# Designing a minibinder for a Capnocytophaga thioesterase domain-containing protein

The target is a thioesterase domain-containing protein from Capnocytophaga.

Target sequence: MNKQDLQQKWDTLPENNLMRLWQMEIAEVGEDYLVMTMPVTDKVTQIDGVLHGGATLALAETAGSVAAFLLHRKPNEQIRGIELSANHLRSGKIGDTLFATAKCINAGRTLQLWEINITNQDNKLISYCKFTTIKI

Starting binder sequence: SLSEEEAEEDAQLMARFYEEMKEKPERGEVANLEVAQQYLDHMEKAAENGDPFLAFLTYLAFMN

In silico complex, binder last:
Amino acid sequence: MNKQDLQQKWDTLPENNLMRLWQMEIAEVGEDYLVMTMPVTDKVTQIDGVLHGGATLALAETAGSVAAFLLHRKPNEQIRGIELSANHLRSGKIGDTLFATAKCINAGRTLQLWEINITNQDNKLISYCKFTTIKI
Amino acid sequence: SLSEEEAEEDAQLMARFYEEMKEKPERGEVANLEVAQQYLDHMEKAAENGDPFLAFLTYLAFMN
Repeated sequence: MNKQDLQQKWDTLPENNLMRLWQMEIAEVGEDYLVMTMPVTDKVTQIDGVLHGGATLALAETAGSVAAFLLHRKPNEQIRGIELSANHLRSGKIGDTLFATAKCINAGRTLQLWEINITNQDNKLISYCKFTTIKI
Repeated sequence: SLSEEEAEEDAQLMARFYEEMKEKPERGEVANLEVAQQYLDHMEKAAENGDPFLAFLTYLAFMN
């Protein structure tokens, strides 16, 4: 399934969900990675115009969840996120675009560990994230 | 290119997504019943079309 097909399905979602309200989009899908974007708008910034770290984590969790379903799921497997952590290394600001690149670092029978690098439009690292999913 | 068995396994998964989503408004655990019904209708359509990725996205948006 290519990026255009995935984005088309993404765009059919009803309104009133975080992913649509914060304008998260699927930007790229590879064989072993997924990239999602989120613009830094006043909906995700603190009063001083700086990106809220929690909004970055919401993007990371979404990217990791979509990646897990697309890249490491077998039929009838349900996948659930159970741990998310981040190191915030650089400030994001209004006008930036965030790129969340999710890659599976390790896949056991039951658990998958995801590395999710959040970068800006200049490819500078904003946050380094880890996300754990479990197959049920 | 999925086998018939794999398609049936994904149909079972989508049915579980639907049942989990349906329980929320039945228990009064949603902020907006009209919006919740839109998501339930969207999930039902995804399941009818055999589209597990759309079902997953619908589930993810509803539950998270």

All structures and outcomes here are computed rather than measured, so real binding may differ.

## Helices 2 and 3 at target P14, K9 and Q78

What does Q38F+Y39I, in binder helix 2, do to the starting design?

It causes a large predicted loss, so the starting design remains the parent sequence. Binder Y39 rests against target P14 and hydrogen-bonds to its backbone and to target N17, while binder Q38 only grazes P14. The mutant cannot be placed reliably on the target. An isoleucine side chain cannot form hydrogen bonds, which may matter, but Q38F could also contribute.

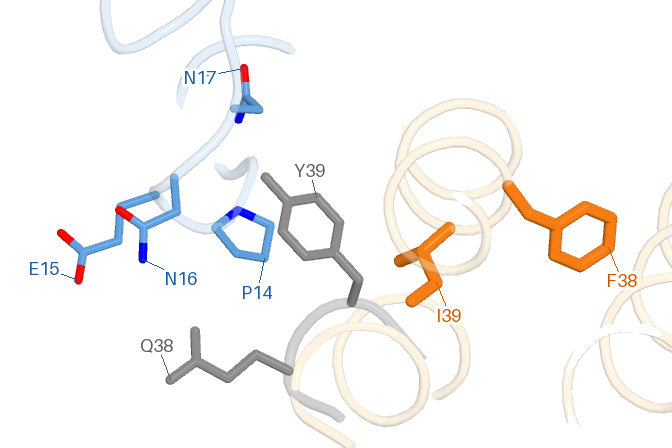
Q38F+Y39I laid onto the parent's pose near target P14 and N17, with old side chains gray, new ones orange and target residues blue. Each close-up shows one of several predicted models, with close polar atoms joined by dashes; some don't hold up in repeat predictions, and the text doesn't count them.

How does L54E+Y59Q, in binder helix 3, fare?

Predicted binding is much weaker. In the parent sequence, L54 lies against target K9 and Y59 hydrogen-bonds to target Q78. Glutamate might in principle pair with lysine, and glutamine can hydrogen-bond, but no dependable bound arrangement emerges to show either happening.

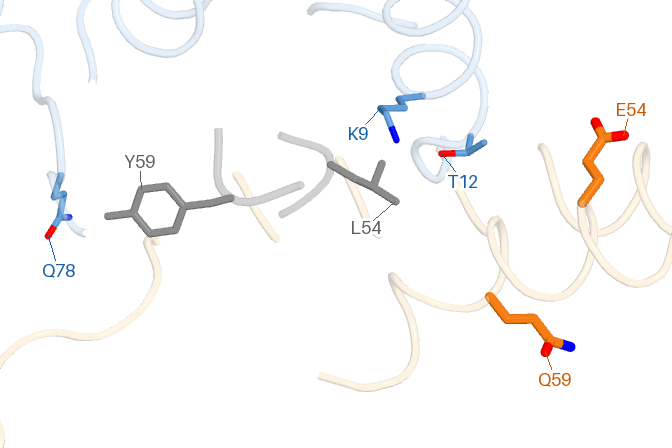
L54E+Y59Q overlaid on the parent's pose, beside target K9, T12 and Q78.

What happens with Q38E+Y39H in helix 2?

This mutant outperforms the starting design in silico and becomes the parent sequence. Binder H39 keeps the packing against target P14 and the hydrogen bond to N17, though not the bond to the P14 backbone. Binder E38 only brushes P14, and binder F56 loses touch with target V66. A compact polar ring may suit this target loop, but the contacts do not explain the gain or assign it to either mutation.

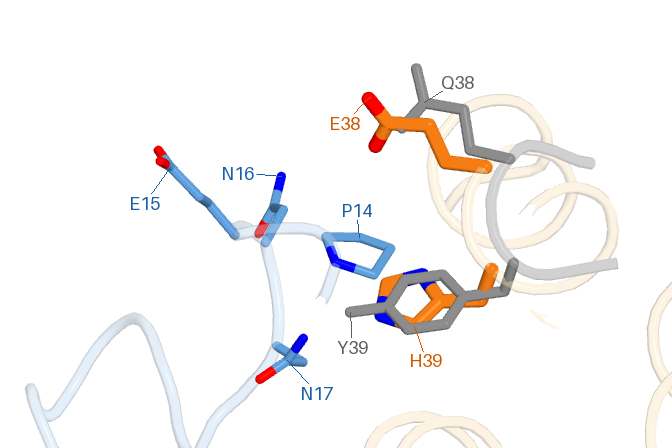
Q38E+Y39H beside target P14, E15, N16 and N17.

## Helix 1 along target P75 to R80

What is the effect of E9L in binder helix 1?

It is predicted to boost binding and is carried forward. Binder L9 sits against target P75 and N76, just as E9 does. Since the partners are unchanged, the likely advantage is chemical: leucine offers the proline ring a nonpolar surface, without the cost of partly shielding a charge from water.

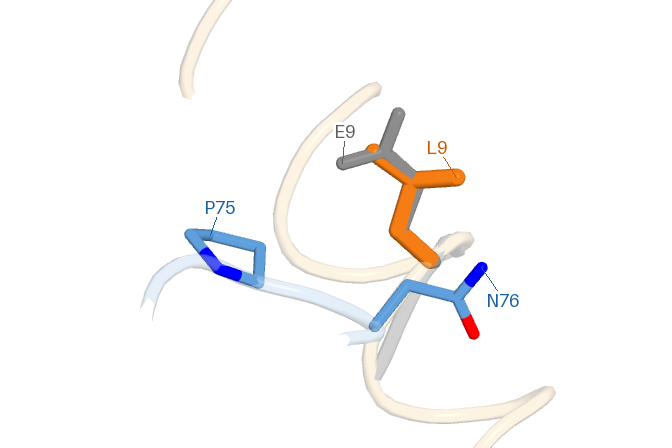
E9L beside target P75 and N76.

How does E20Y, farther along the same helix, affect the design?

It is expected to reduce affinity sharply. Binder E20 makes only glancing contact with target Q78 and R80, yet with tyrosine there the complex becomes uncertain. The glutamate's negative charge may complement R80 even at a distance, or the bulky ring may fit poorly.

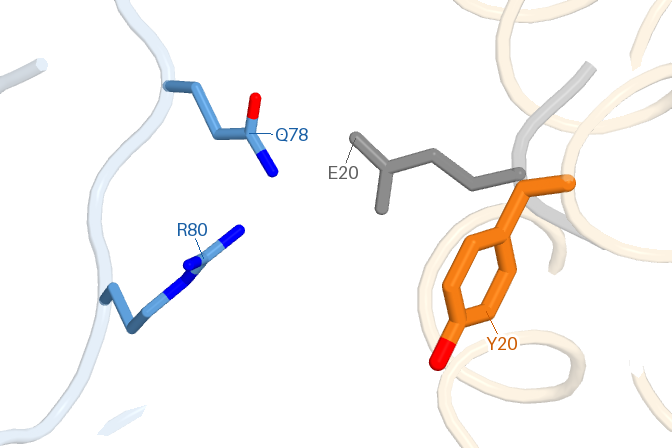
E20Y superimposed on the parent's pose, near target Q78 and R80.

And what about E6Y, near the beginning of that helix?

Predicted binding is essentially unchanged, and the parent sequence keeps E6. Either side chain leans on target P75. Aromatic rings often pair well with proline, but this one brings no evident advantage, suggesting that the position is fairly tolerant.

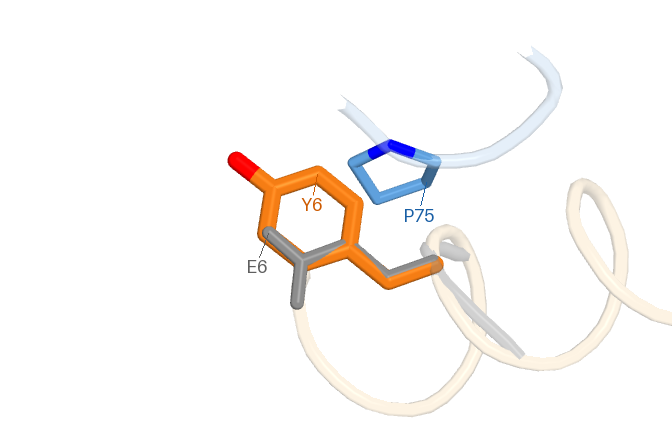
E6Y beside target P75.

## Helices 1 and 3 around target F69 and R73

What follows from D10W+F56V, which alters both helix 1 and helix 3?

The result is a large predicted loss. Binder D10 forms a salt bridge with target R73, touches P75 and hydrogen-bonds to the N76 backbone, while binder F56 covers target S65 and F69. The mutant has no trustworthy docked position. Tryptophan removes the charge and valine shortens the hydrophobic reach, so either could be responsible.

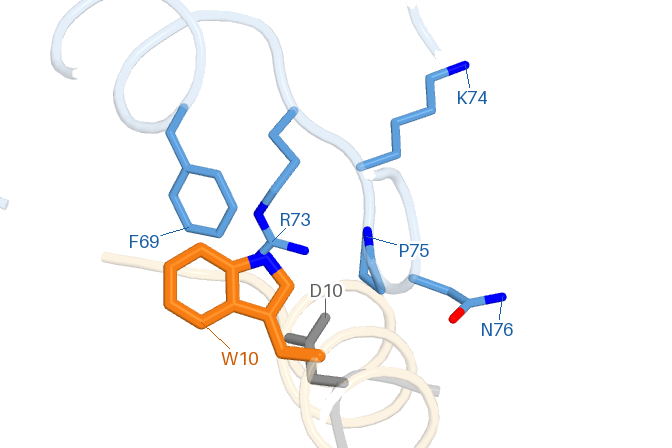
D10W laid onto the parent's pose, near target R73, P75 and N76.

How does F53M+F56I, within helix 3, compare with the parent sequence?

It underperforms by a wide margin in silico. Binder F53 nestles among target M1, L6, K9, F69 and L70, whereas methionine reaches only M1 and K9. Binder I56 keeps target F69 but trades S65 for L70 and R73.

The effects spread: binder L60 picks up target V66 and F69, but binder D10 loses its bond to the target N76 backbone, and binder L13 loses target F69 and E77. Both replacements are hydrophobic, so the broad, flat shape of one or both rings probably matters.

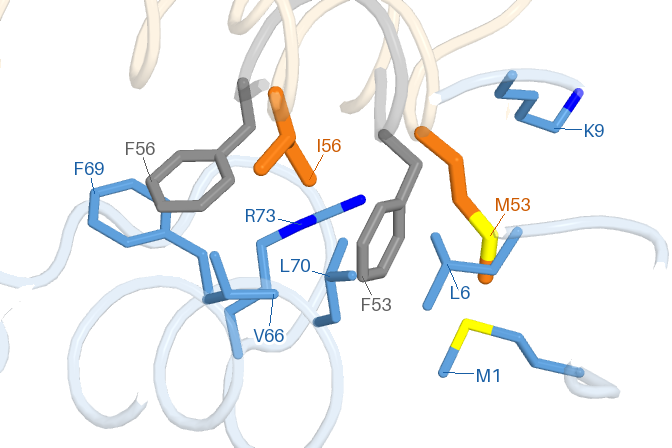
F53M+F56I among target M1, L6, K9, F69, L70 and R73.

What does L33P+F56Y do?

It performs about the same in silico, and neither mutation is kept. Binder position 33, in helix 2, has no lasting target contact as leucine or proline. Binder Y56 preserves the ring's contact with target S65 and F69 and adds a hydrogen bond to the S65 backbone. The cost of burying a hydroxyl, or of placing proline in a helix, may offset that bond.

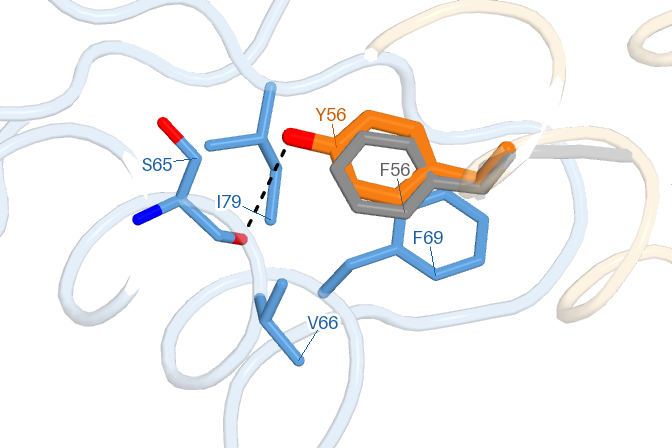
F56Y beside target S65, V66, F69 and I79.

How does the design respond to L9E+D10N in helix 1?

The pair is predicted to diminish binding. Binder E9 still touches target P75 and N76. Binder N10 replaces the salt bridge to target R73 with a hydrogen bond and lets go of P75 and the N76 backbone, while binder L13 also loses N76. Because L9E undoes an earlier predicted gain, the added cost of neutralizing D10 is plausible but not isolated.

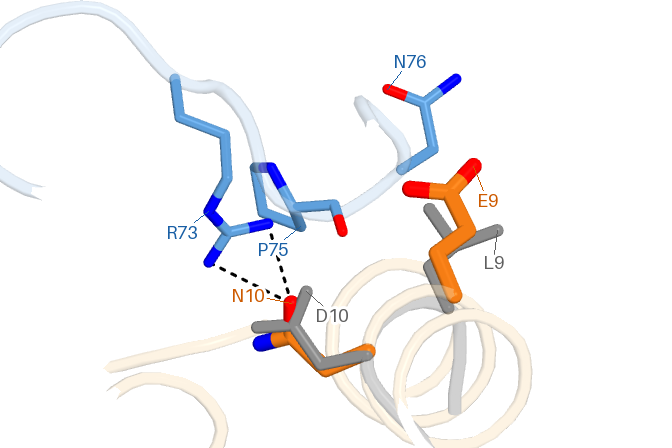
L9E+D10N beside target R73, P75 and N76.

## The target's K9 to N17 stretch and the F69 patch

What happens when binder helix 2 takes H39W?

Predicted binding is far weaker. Tryptophan spreads over target L13, P14 and N17 but lacks histidine's hydrogen bond to N17. Binder H42 gains a bond to the target T12 backbone, and binder F53 and F56 reach target V66. Meanwhile, binder L13, V35 and L57 lose target F69, N16 and K9, respectively. The larger ring seems to sacrifice a specific polar contact and shift the fit elsewhere.

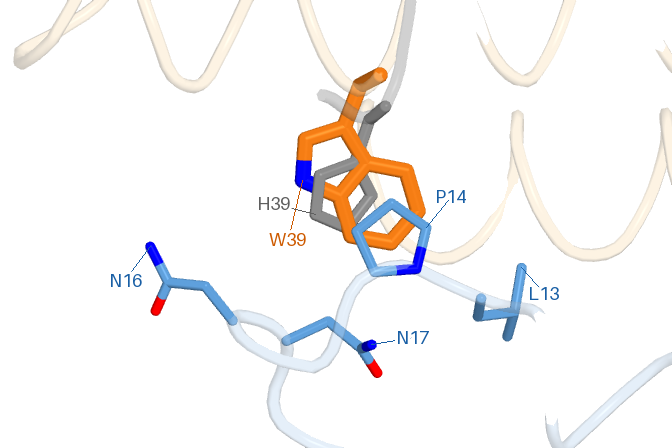
H39W beside target L13, P14, N16 and N17.

What comes of Q12N+L54Y, in helices 1 and 3?

Affinity is expected to fall steeply. Binder Q12 only skims target N76, and binder L54 rests on target K9. No reliable complex is obtained for the mutant. Leucine may suit the hydrocarbon stem of lysine better than a bulky tyrosine does, although a role for Q12N cannot be excluded.

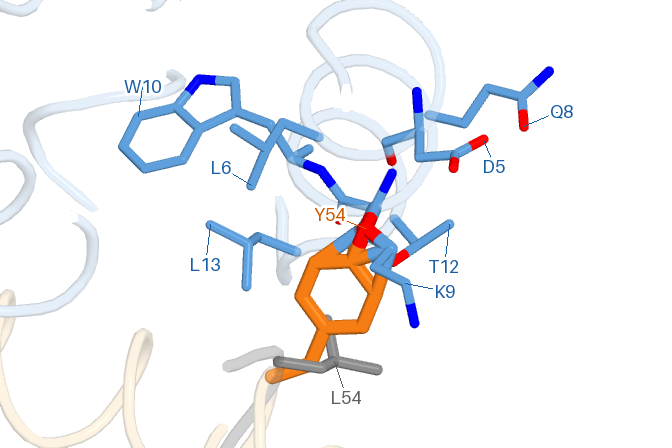
L54Y near target Q8, K9, W10 and T12.

How does M43F+P52V, in helices 2 and 3, turn out?

It yields a predicted gain, and both mutations join the parent sequence. Binder P52 scarcely reaches target F69 and R73, whereas V52 settles against F69. Binder E20 also gains a hydrogen bond to target Q78. Binder position 43 has no consistent target contact before or after. Valine's added packing is a plausible cause, but F43 could help by supporting the binder's own fold.

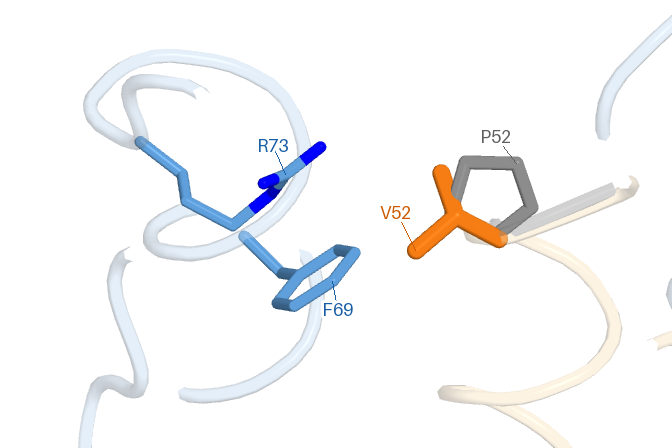
P52V beside target F69 and R73.

What is the effect of H39Q?

It is expected to reduce affinity. Binder Q39 stays against target P14, but it hydrogen-bonds to the target N16 backbone instead of N17. Polarity alone thus appears insufficient: histidine's rigid ring may present its polar atoms to N17 in a way that flexible glutamine does not.

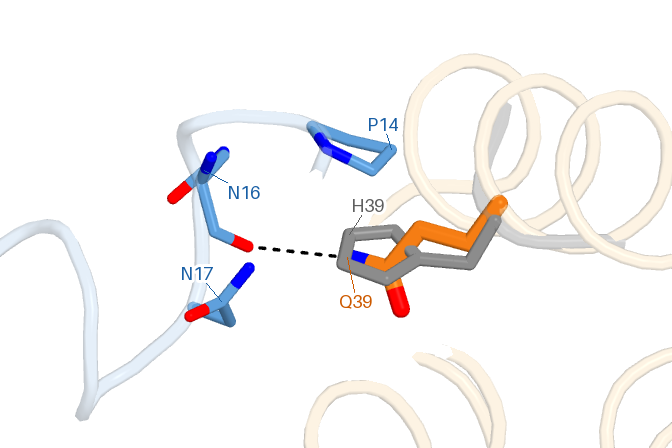
H39Q beside target P14, N16 and N17.

Where does H39L+H42I leave the design?

It brings a large predicted loss. Both new side chains touch target P14, but binder L39 has no hydrogen bond to target N17. Binder I42 gives up histidine's bond to target T12, along with its packing on T12 and L13, and binder L57 loses target V66. This stretch of the target seems to reward packing combined with hydrogen bonding, though each mutation's share is unknown.

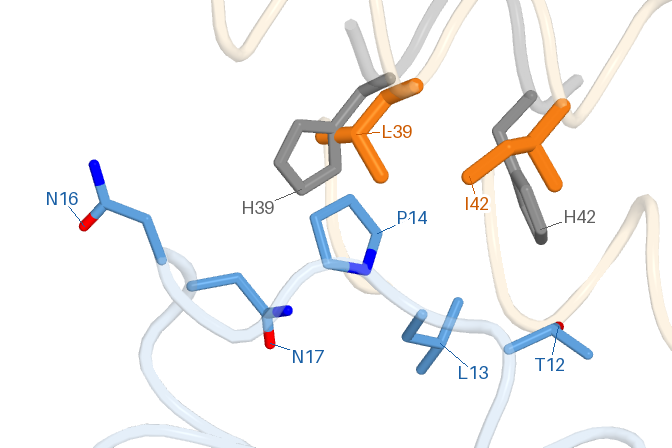
H39L+H42I beside target T12, L13, P14 and N17.

## Helix 3 and the flanking contacts at target P14 and N76

How does E38L+F56L perform?

It underperforms the parent sequence in silico. Binder E38 by now lies against target P14, which L38 hardly reaches. Binder L56 retains target F69 but exchanges S65 for R73. Binder L60 and A61 gain target F69 and M19, respectively, while binder L9 loses target P75 and binder L13 loses target F69 and R73. As in the F56I-containing mutant, removing the ring coincides with a looser helix 1, though neither case isolates position 56.

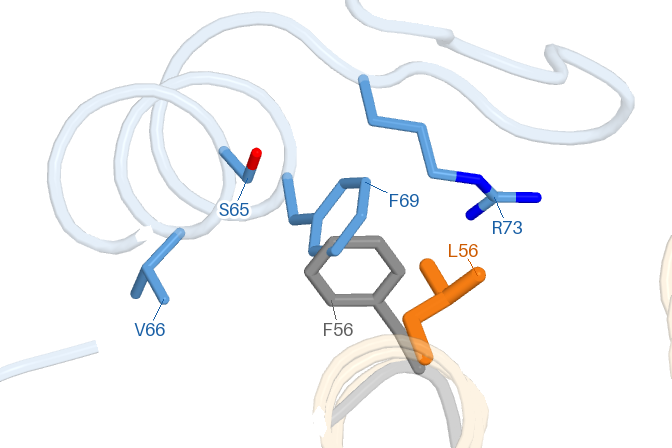
F56L beside target S65, V66, F69 and R73.

What if E38Q+V52P restores the starting residues at these binder positions?

Predicted binding is weaker. Binder Q38 contacts target P14 much as E38 does, but P52 has only marginal contact with target F69 and R73, where valine sits against F69. With F43 still present, this is consistent with valine contributing to the earlier predicted gain, although the charge at position 38 may also count.

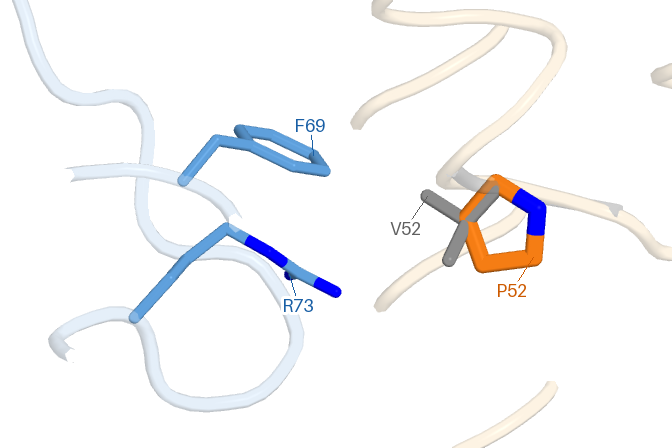
V52P beside target F69 and R73.

What does R16Y+L54K, in helices 1 and 3, do?

It is predicted to diminish binding greatly. Binder R16 hydrogen-bonds to target N76, including its backbone, and binder L54 leans on target K9. The mutant's placement is too uncertain to read contacts from. Tyrosine may fail to reproduce arginine's bonds, and lysine would put a positive charge beside the positive K9.

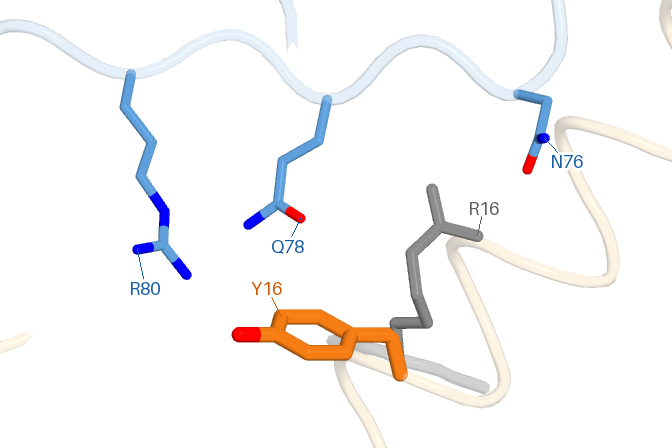
R16Y overlaid on the parent's pose, near target N76, Q78 and R80.

## The interface as a whole

The best design carries E9L+Q38E+Y39H+M43F+P52V. It far outperforms the starting design in silico, and its interface is predicted with confidence.

Final binder sequence: SLSEEEAELDAQLMARFYEEMKEKPERGEVANLEVAQEHLDHFEKAAENGDVFLAFLTYLAFMN

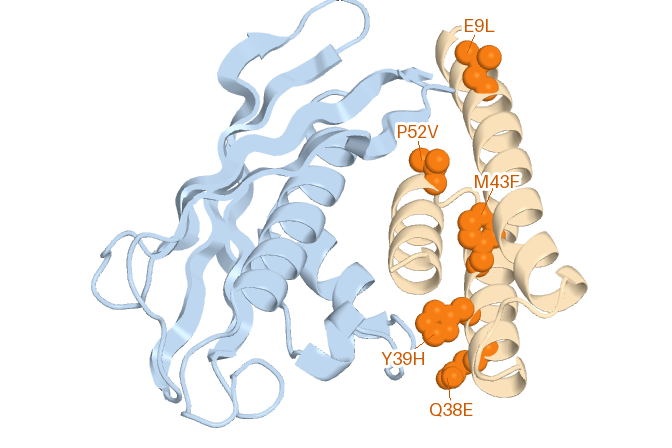
The final complex, with the target pale blue, the binder pale orange and side chains that differ from the start shown as orange spheres.

On binder helix 1, the predictions favor nonpolar packing interspersed with charged partners. Leucine is preferred to glutamate at position 9, against target P75, while binder L13 and F17, neither of them varied, cover target F69 and Q78. Binder D10 and E20 form salt bridges with target R73 and R80, respectively, and binder R16 hydrogen-bonds to target N76.

On helix 2, they favor compact rings that can hydrogen-bond: binder H39 for target N17 and binder H42 for target T12, both joining binder E38 around target P14. On helix 3, they favor a hydrophobic face, with V52 and aromatic rings at 53 and 56 around target F69. Binder L54 and L57 rest on target K9, whose charge is met by binder D51 in the preceding loop.

The clearest things to avoid are tryptophan or glutamine at binder position 39 and tyrosine at 20, each a predicted loss on its own. With less certainty, because the evidence comes from paired mutations, the predictions also disfavor aliphatic replacements for the binder's H39, H42, F53 and F56, charged or bulky residues at 54, and giving up D10, R16 or Y59.